Changing side chains on a minibinder for a Vibrio ParB/Srx family protein

The binder covers a broad surface of a Vibrio ParB/Srx family N-terminal domain-containing protein. This surface includes an exposed strand near the target's N terminus, a long loop rich in hydrophobic residues, and neighbouring helices and strands bearing aromatic and charged side chains.

Target sequence: MQNHLIITDQERSDDVEIISVDKLREFYNPFSAWFELMGSPITKEEVFACIEAGEAELVFTELFTQADKFTEEQANKARKNHIKKIAYFVVNGFRDPIDVECLDSDDFRINDGNHRLCAAIILGYTHIKAYLGGFLDCAYEAELLTES

Starting binder, 93 residues: MYLYLPMSLKTLLFILVQAFRAFKRLNYPSDEPLTLHVWLDGDTMTVESQYGNVVFARKDGKYAVIEEIDMEEEDAKQFRELVLEQAYKFFNN

All structures and effects described here come from computer prediction, and none has been measured. Each variant makes replacements in the running best, initially the starting binder, and is compared with it.

1. With M7N+L13F+V38T, computed binding goes down. In the starting design, binder Met7 grazes target Glu36, binder Leu13 lies near target Leu5, and binder Val38 pairs its backbone with that same leucine. Threonine could keep this pairing but adds polarity, while phenylalanine needs more room. The variant cannot be placed reliably on the target, so these remain possible causes only. The starting design is kept.

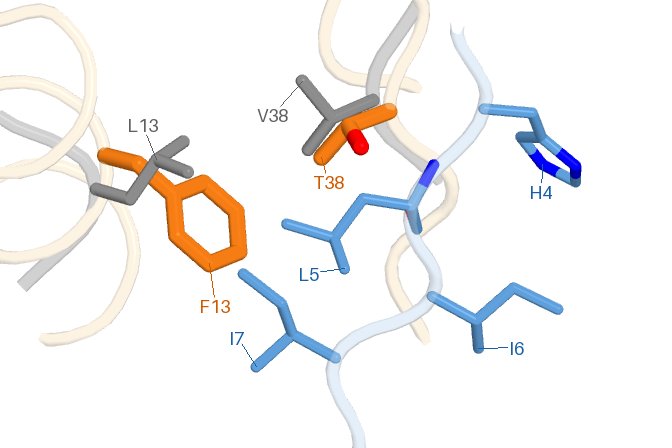
V38T and L13F laid onto the earlier pose near target His4, Leu5, Ile6 and Ile7, with old side chains gray, new ones orange and target residues blue. Dashes in these pictures mark polar contacts in a single prediction; the text goes by what most predictions agree on, which may be fewer bonds.

2. M1Q+M7K is a poorer predicted binder and is set aside. Binder Met1 has no stable contact, and Met7 only brushes target Glu36. A lysine might be expected to attract that glutamate, but no dependable arrangement of the complex emerges. Placing opposite charges near each other does not guarantee a salt bridge.

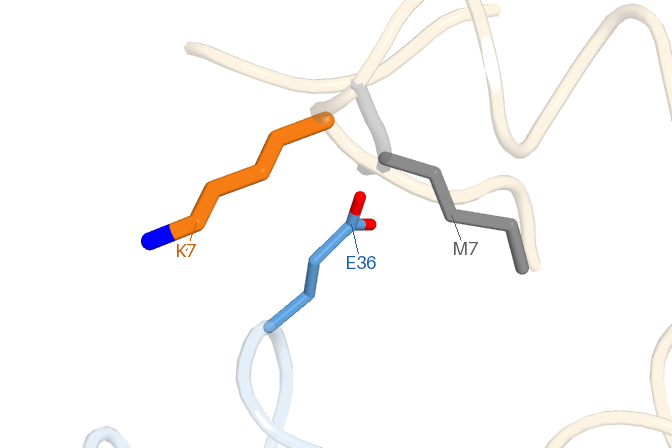
M7K laid onto the earlier pose beside target Glu36.

3. Y2N+L5N+T35M is predicted to impair binding severely and is dropped. Binder Tyr2 originally hydrogen-bonds to target Asp68, while binder Leu5 and Thr35 lie lightly against target Thr65 and the N-terminal strand, respectively. The variant's position is uncertain. Asparagine may be too short to replace the tyrosine, or too polar to replace the leucine beside the hydrophobic loop.

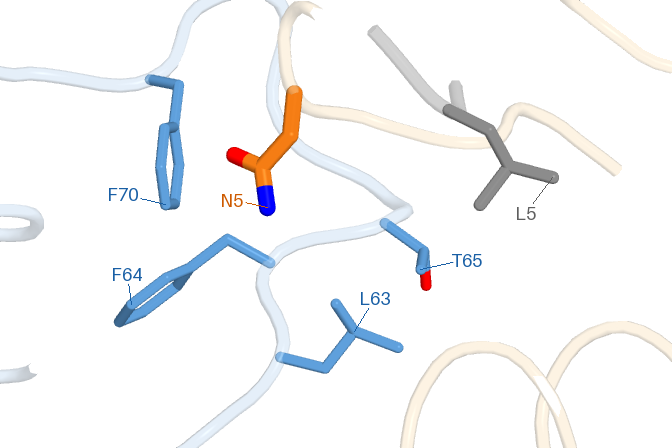
L5N laid onto the earlier pose near target Leu63, Phe64, Thr65 and Phe70.

4. The modelled interface deteriorates with L84S+A87R+N92L, so the starting design stays. In its second helix, Leu84 rests on target Thr65, Ala87 grazes target Leu63, and Asn92 hydrogen-bonds to the backbone of target Thr61. The replacements remove nonpolar surface, introduce a bulky charge and take away a hydrogen-bonding amide. Without a trustworthy model of the complex, their effects cannot be separated.

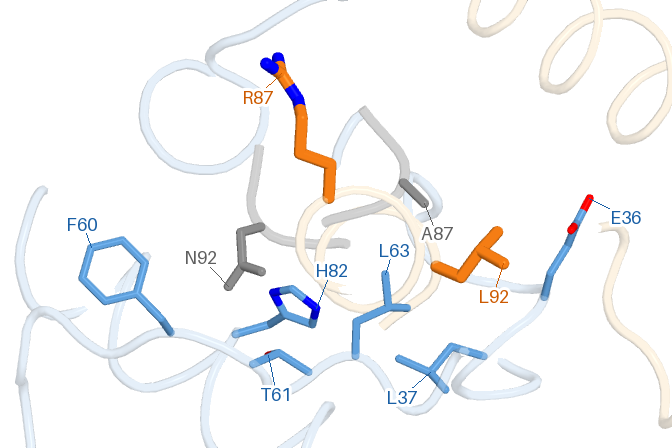
N92L and A87R laid onto the earlier pose near target Phe60, Thr61, Leu63 and His82.

5. L5I+Y88F leaves computed binding essentially unchanged. Binder Ile5 meets target Leu63, where the leucine only skimmed target Thr65. Binder Phe88 keeps the tyrosine's contact with Leu63 and adds target Phe60. However, binder Val17 and Trp39 lose their contacts with the target's N-terminal segment, which may offset these gains. Neither replacement is carried forward.

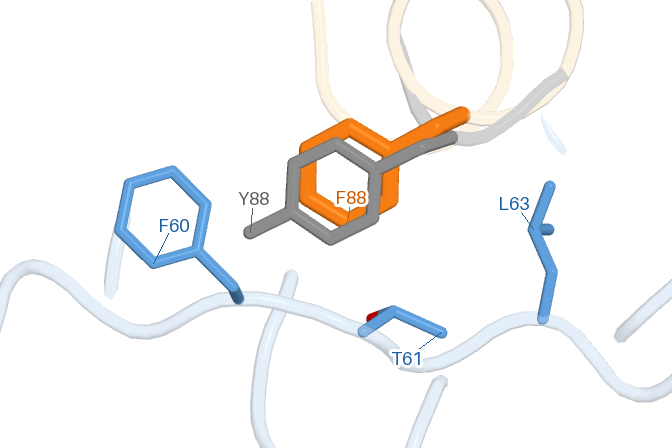
Y88F with target Phe60, Thr61 and Leu63.

6. L34V+H37N+F56K is a better predicted binder and becomes the running best. Binder Val34 loses the leucine's backbone hydrogen bond to target Asp9, although neighbouring Pro33 now touches that residue. Binder Asn37 keeps the histidine's hydrogen bond to target His4 but loses target Ile6. Position 56 makes no lasting contact in either form. Elsewhere, binder Pro6 reaches target Leu37 and binder Asn93 bonds to target Trp34, while bonds to target Asp68 disappear. These mixed changes do not clearly explain the gain.

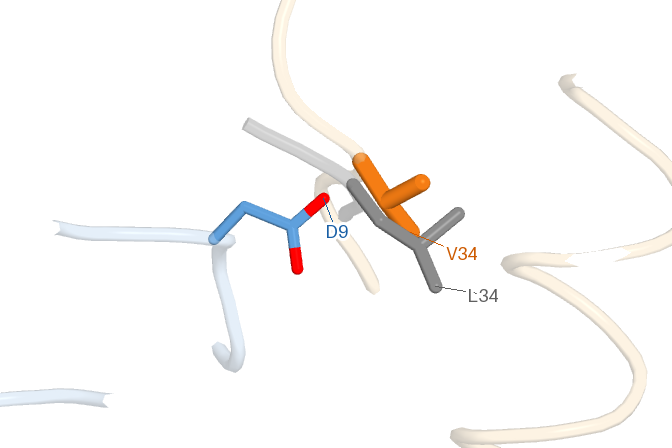
L34V beside target Asp9.

7. Computed binding goes down with S8R+A87V+N92D, which is discarded. In the running best, binder Ser8 hydrogen-bonds to target Glu36, binder Ala87 sits near target Leu63, and binder Asn92 bonds to the backbone of target Thr61. Arginine is much larger than serine, and aspartate cannot donate a side-chain hydrogen bond as asparagine does. Either change could matter, but the variant's placement is too uncertain to tell.

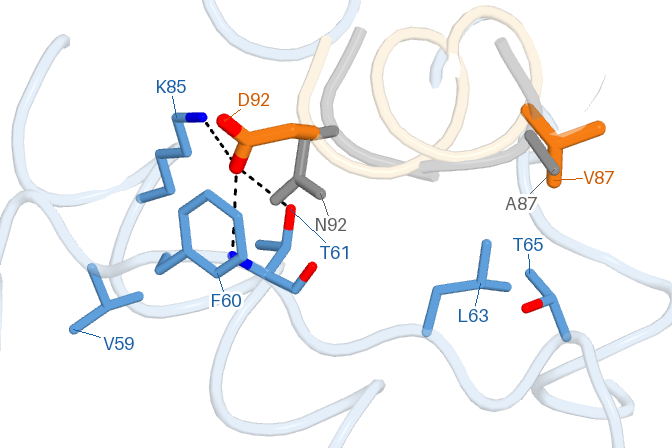
N92D and A87V near target Phe60, Thr61, Leu63 and Thr65.

8. Y4V+S8R+N92V is a much poorer predicted binder, again without a reliable position, and is not kept. It removes the ring that binder Tyr4 lays against target Ala67 and alters the partners of target Glu36 and Thr61. Leucine, aspartate and valine at binder position 92 have now all accompanied declines. All lack the asparagine amide, suggesting that it matters, though none is tested alone.

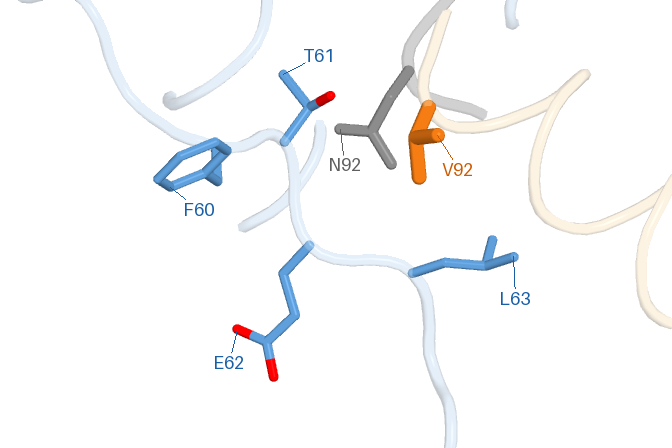
N92V near target Phe60, Thr61, Glu62 and Leu63.

9. The modelled interface improves with F14A+K59R, the new running best. Binder Phe14 was making only glancing contact with target Arg109 and Asn111, whereas Ala14 fits against Arg109. Position 59 has no persistent target contact before or after. Binder Lys10 gains a salt bridge to target Asp107, and binder Leu3 and Tyr4 gain contacts with the long loop, although the binder's tail loses some hydrogen bonds. Removing the ring may let the first helix sit closer, but the two replacements are not separated.

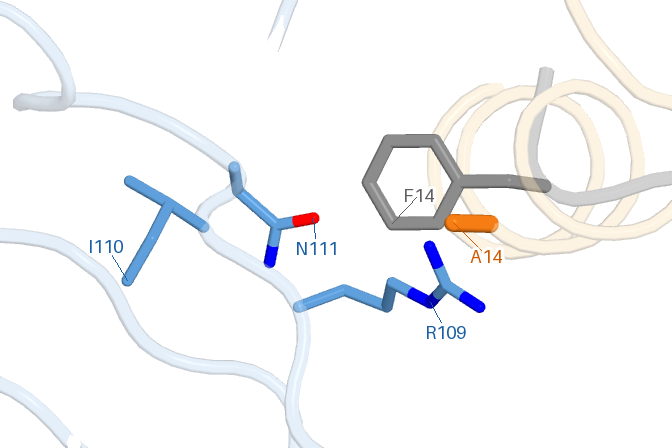
F14A with target Arg109, Ile110 and Asn111.

10. V34L+A87V+Y88F is predicted to improve binding greatly and takes over as the running best. Restoring binder Leu34 recovers the backbone hydrogen bond to target Asp9. Binder Val87 lightly touches target Thr65 as well as Leu63, and binder Phe88 settles against target Phe60 and Leu63, which the tyrosine was only skimming. Losing the hydroxyl plausibly suits this nonpolar patch. Binder Leu13 also reaches target Leu103, and the Ala14 backbone bonds to target Asn111. Y88F brought no net gain in variant 5, and A87V was part of the decline in variant 7, so the credit belongs to the combination.

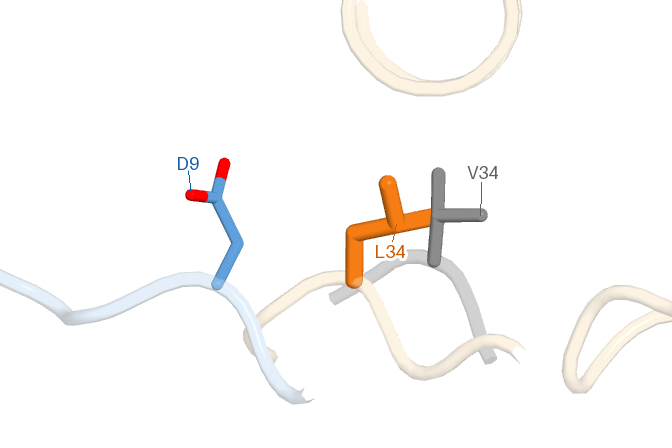
V34L beside target Asp9.

11. Y2K+A22V is a poorer predicted binder and is left behind. Binder position 2 trades slight contact with target Thr65 and Gln66 for slight contact with target Ala67, while position 22 makes no steady contact. Binder Pro6 loses target Leu37 and binder Tyr63 loses target Phe70, but binder Ser8 regains its bonds to target Glu36. The contacts offer no clear cause.

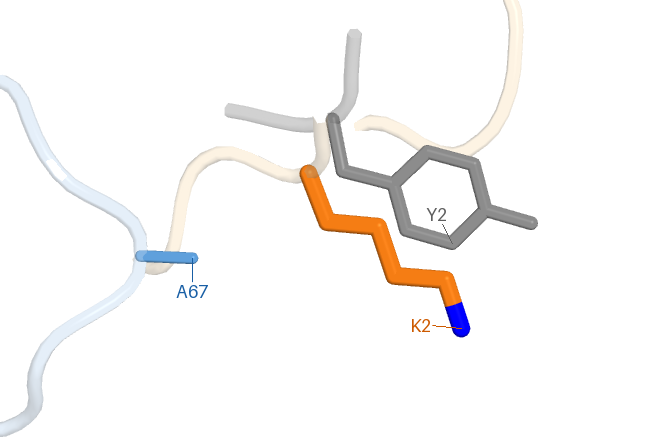
Y2K near target Ala67.

12. Computed binding goes down sharply with L40Y+F90L, and the running best stands. Binder position 40 keeps its backbone pairing with target Asn3. Binder Phe90 lies against target Ala33 and Trp34 and shares a backbone hydrogen bond with target Asn111; leucine retains only the Trp34 contacts. Binder Leu13 and Ala14 also lose their links to target Leu103 and Asn111. The ring may help seat this whole region, although Tyr40 could contribute to the decline.

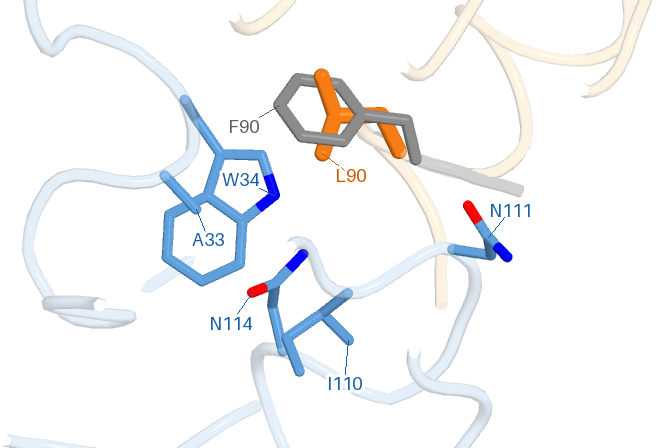
F90L among target Ala33, Trp34, Ile110, Asn111 and Asn114.

13. With S8H+K10Q+F90N, the modelled interface deteriorates markedly, and the variant is rejected. Binder His8 makes fuller contact with target Glu36 than serine did, but neutral Gln10 gives up the salt bridge to target Asp107. Binder Asn90 bonds to the backbone of target Ile110 in place of the phenylalanine's contacts with Ala33, Trp34 and Asn111. Binder Leu13 and Ala14 lose the same links as in variant 12, which strengthens the inference that position 90 needs its ring.

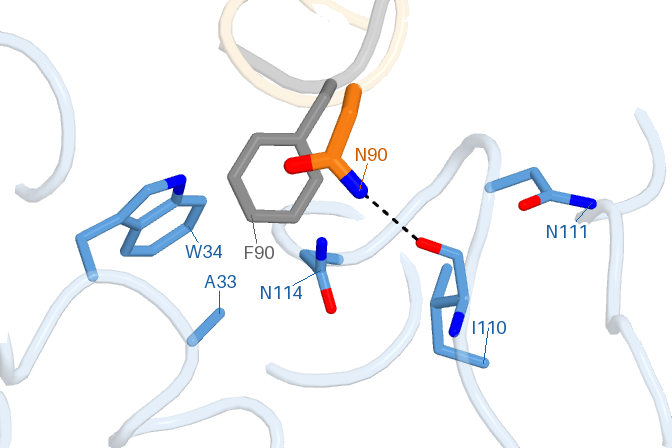
F90N among target Ala33, Trp34, Ile110, Asn111 and Asn114.

14. L5I+A22V has little effect on predicted binding and is not adopted. Binder Ile5 only brushes target Phe64 and Thr65, where leucine rested on Thr65, and Val22 finds no partner. Binder Asn37 also loses its hydrogen bond to target His4. As in variant 5, exchanging one branched hydrophobic side chain for another appears tolerable.

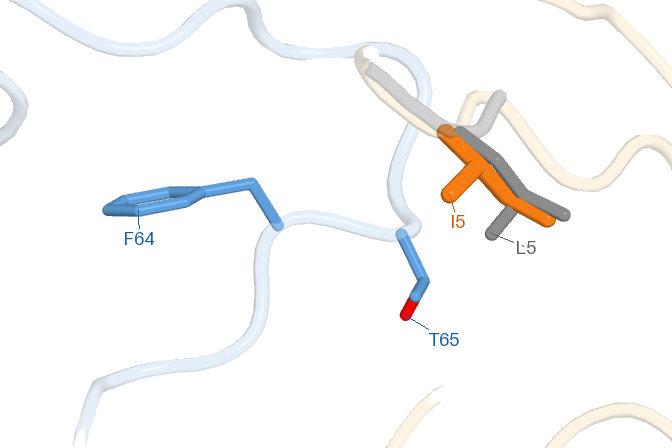
L5I near target Phe64 and Thr65.

15. L3K+L84R is predicted to impair binding substantially, so the running best is retained. Both binder leucines lie against target Thr65. Lys3 merely grazes target Ala67, and Arg84 makes no stable contact. Binder Leu5 also loses Thr65, and binder Tyr4 shifts from target Gln66 and Ala67 to Lys69. The charged side chains probably disrupt a nonpolar cluster around the threonine.

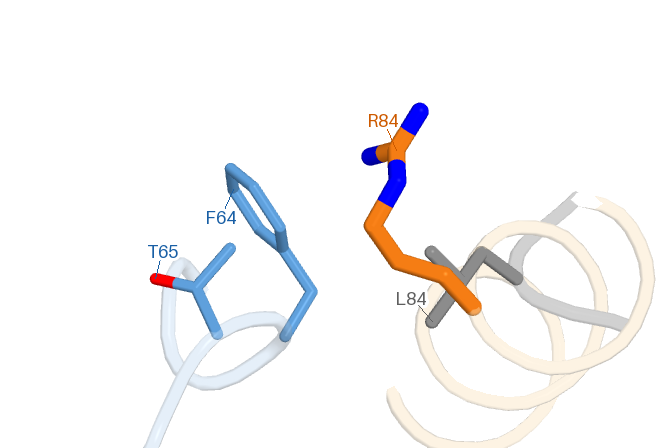
L84R near target Phe64 and Thr65.

16. Computed binding stays about level with Y2K+A22V+T44D, which is not carried forward. Binder position 2 loses its faint contact with the long loop, and none of the new side chains holds on to the target. Binder Leu5 and Leu84 lose target Thr65, while binder Phe91 gains target Thr61. The contacts do not explain why adding T44D erases the decline seen in variant 11.

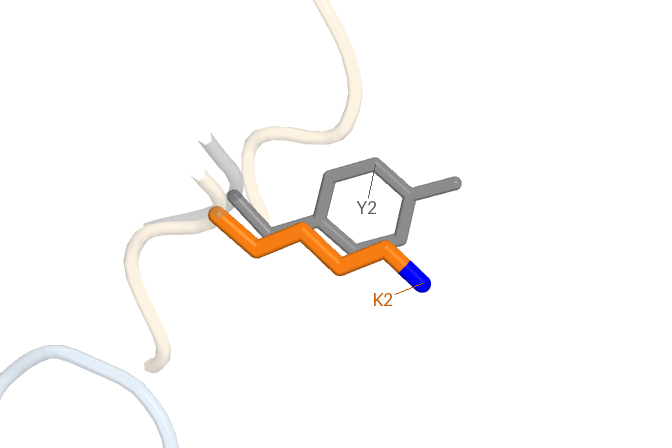
Y2K, with no target residue close enough to be drawn.

The overall best is variant 10, a far better predicted binder than the starting design, with a confidently modelled interface. It carries F14A+H37N+F56K+K59R+A87V+Y88F, with Leu34 restored.

Final binder: MYLYLPMSLKTLLAILVQAFRAFKRLNYPSDEPLTLNVWLDGDTMTVESQYGNVVKARRDGKYAVIEEIDMEEEDAKQFRELVLEQVFKFFNN

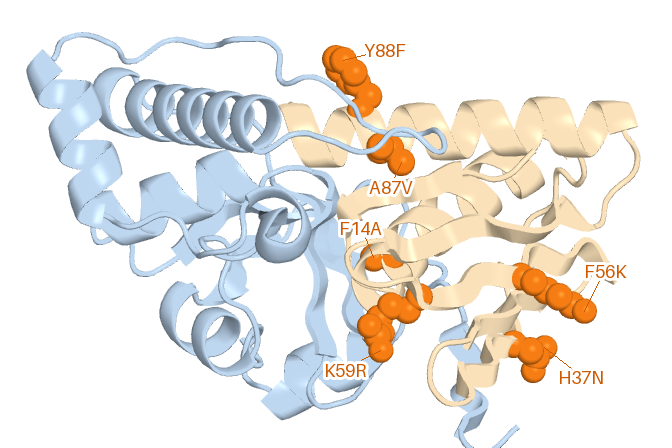
The final complex, with the target pale blue, the binder pale orange and side chains that differ from the start as orange spheres.

Against this target, the predictions favor backbone pairing through binder Leu34, Leu36, Val38 and Leu40 with target Asp9, Ile7, Leu5 and Asn3, and through binder Tyr4 with target Thr65. They favor nonpolar side chains along the long loop: binder Leu3, Leu5 and Leu84 around target Thr65, and binder Phe88 and Phe91 against target Leu63. Near the binder's C terminus, the preferred side chains are an aromatic ring at position 90, facing target Ala33 and Trp34, and asparagine at 92, bonding to target Thr61. The first helix does best with a small residue at 14 and positive charges at 10 and 21, which meet target Asp107 and the Asp9 and Glu101 pair, respectively.

The predictions argue against putting charged or polar side chains in the leucine cluster, shrinking Phe90 or removing the Asn92 amide. Variants replacing binder Met7 or Ser8 also fare poorly. Because every variant combines replacements, each of these preferences remains an inference.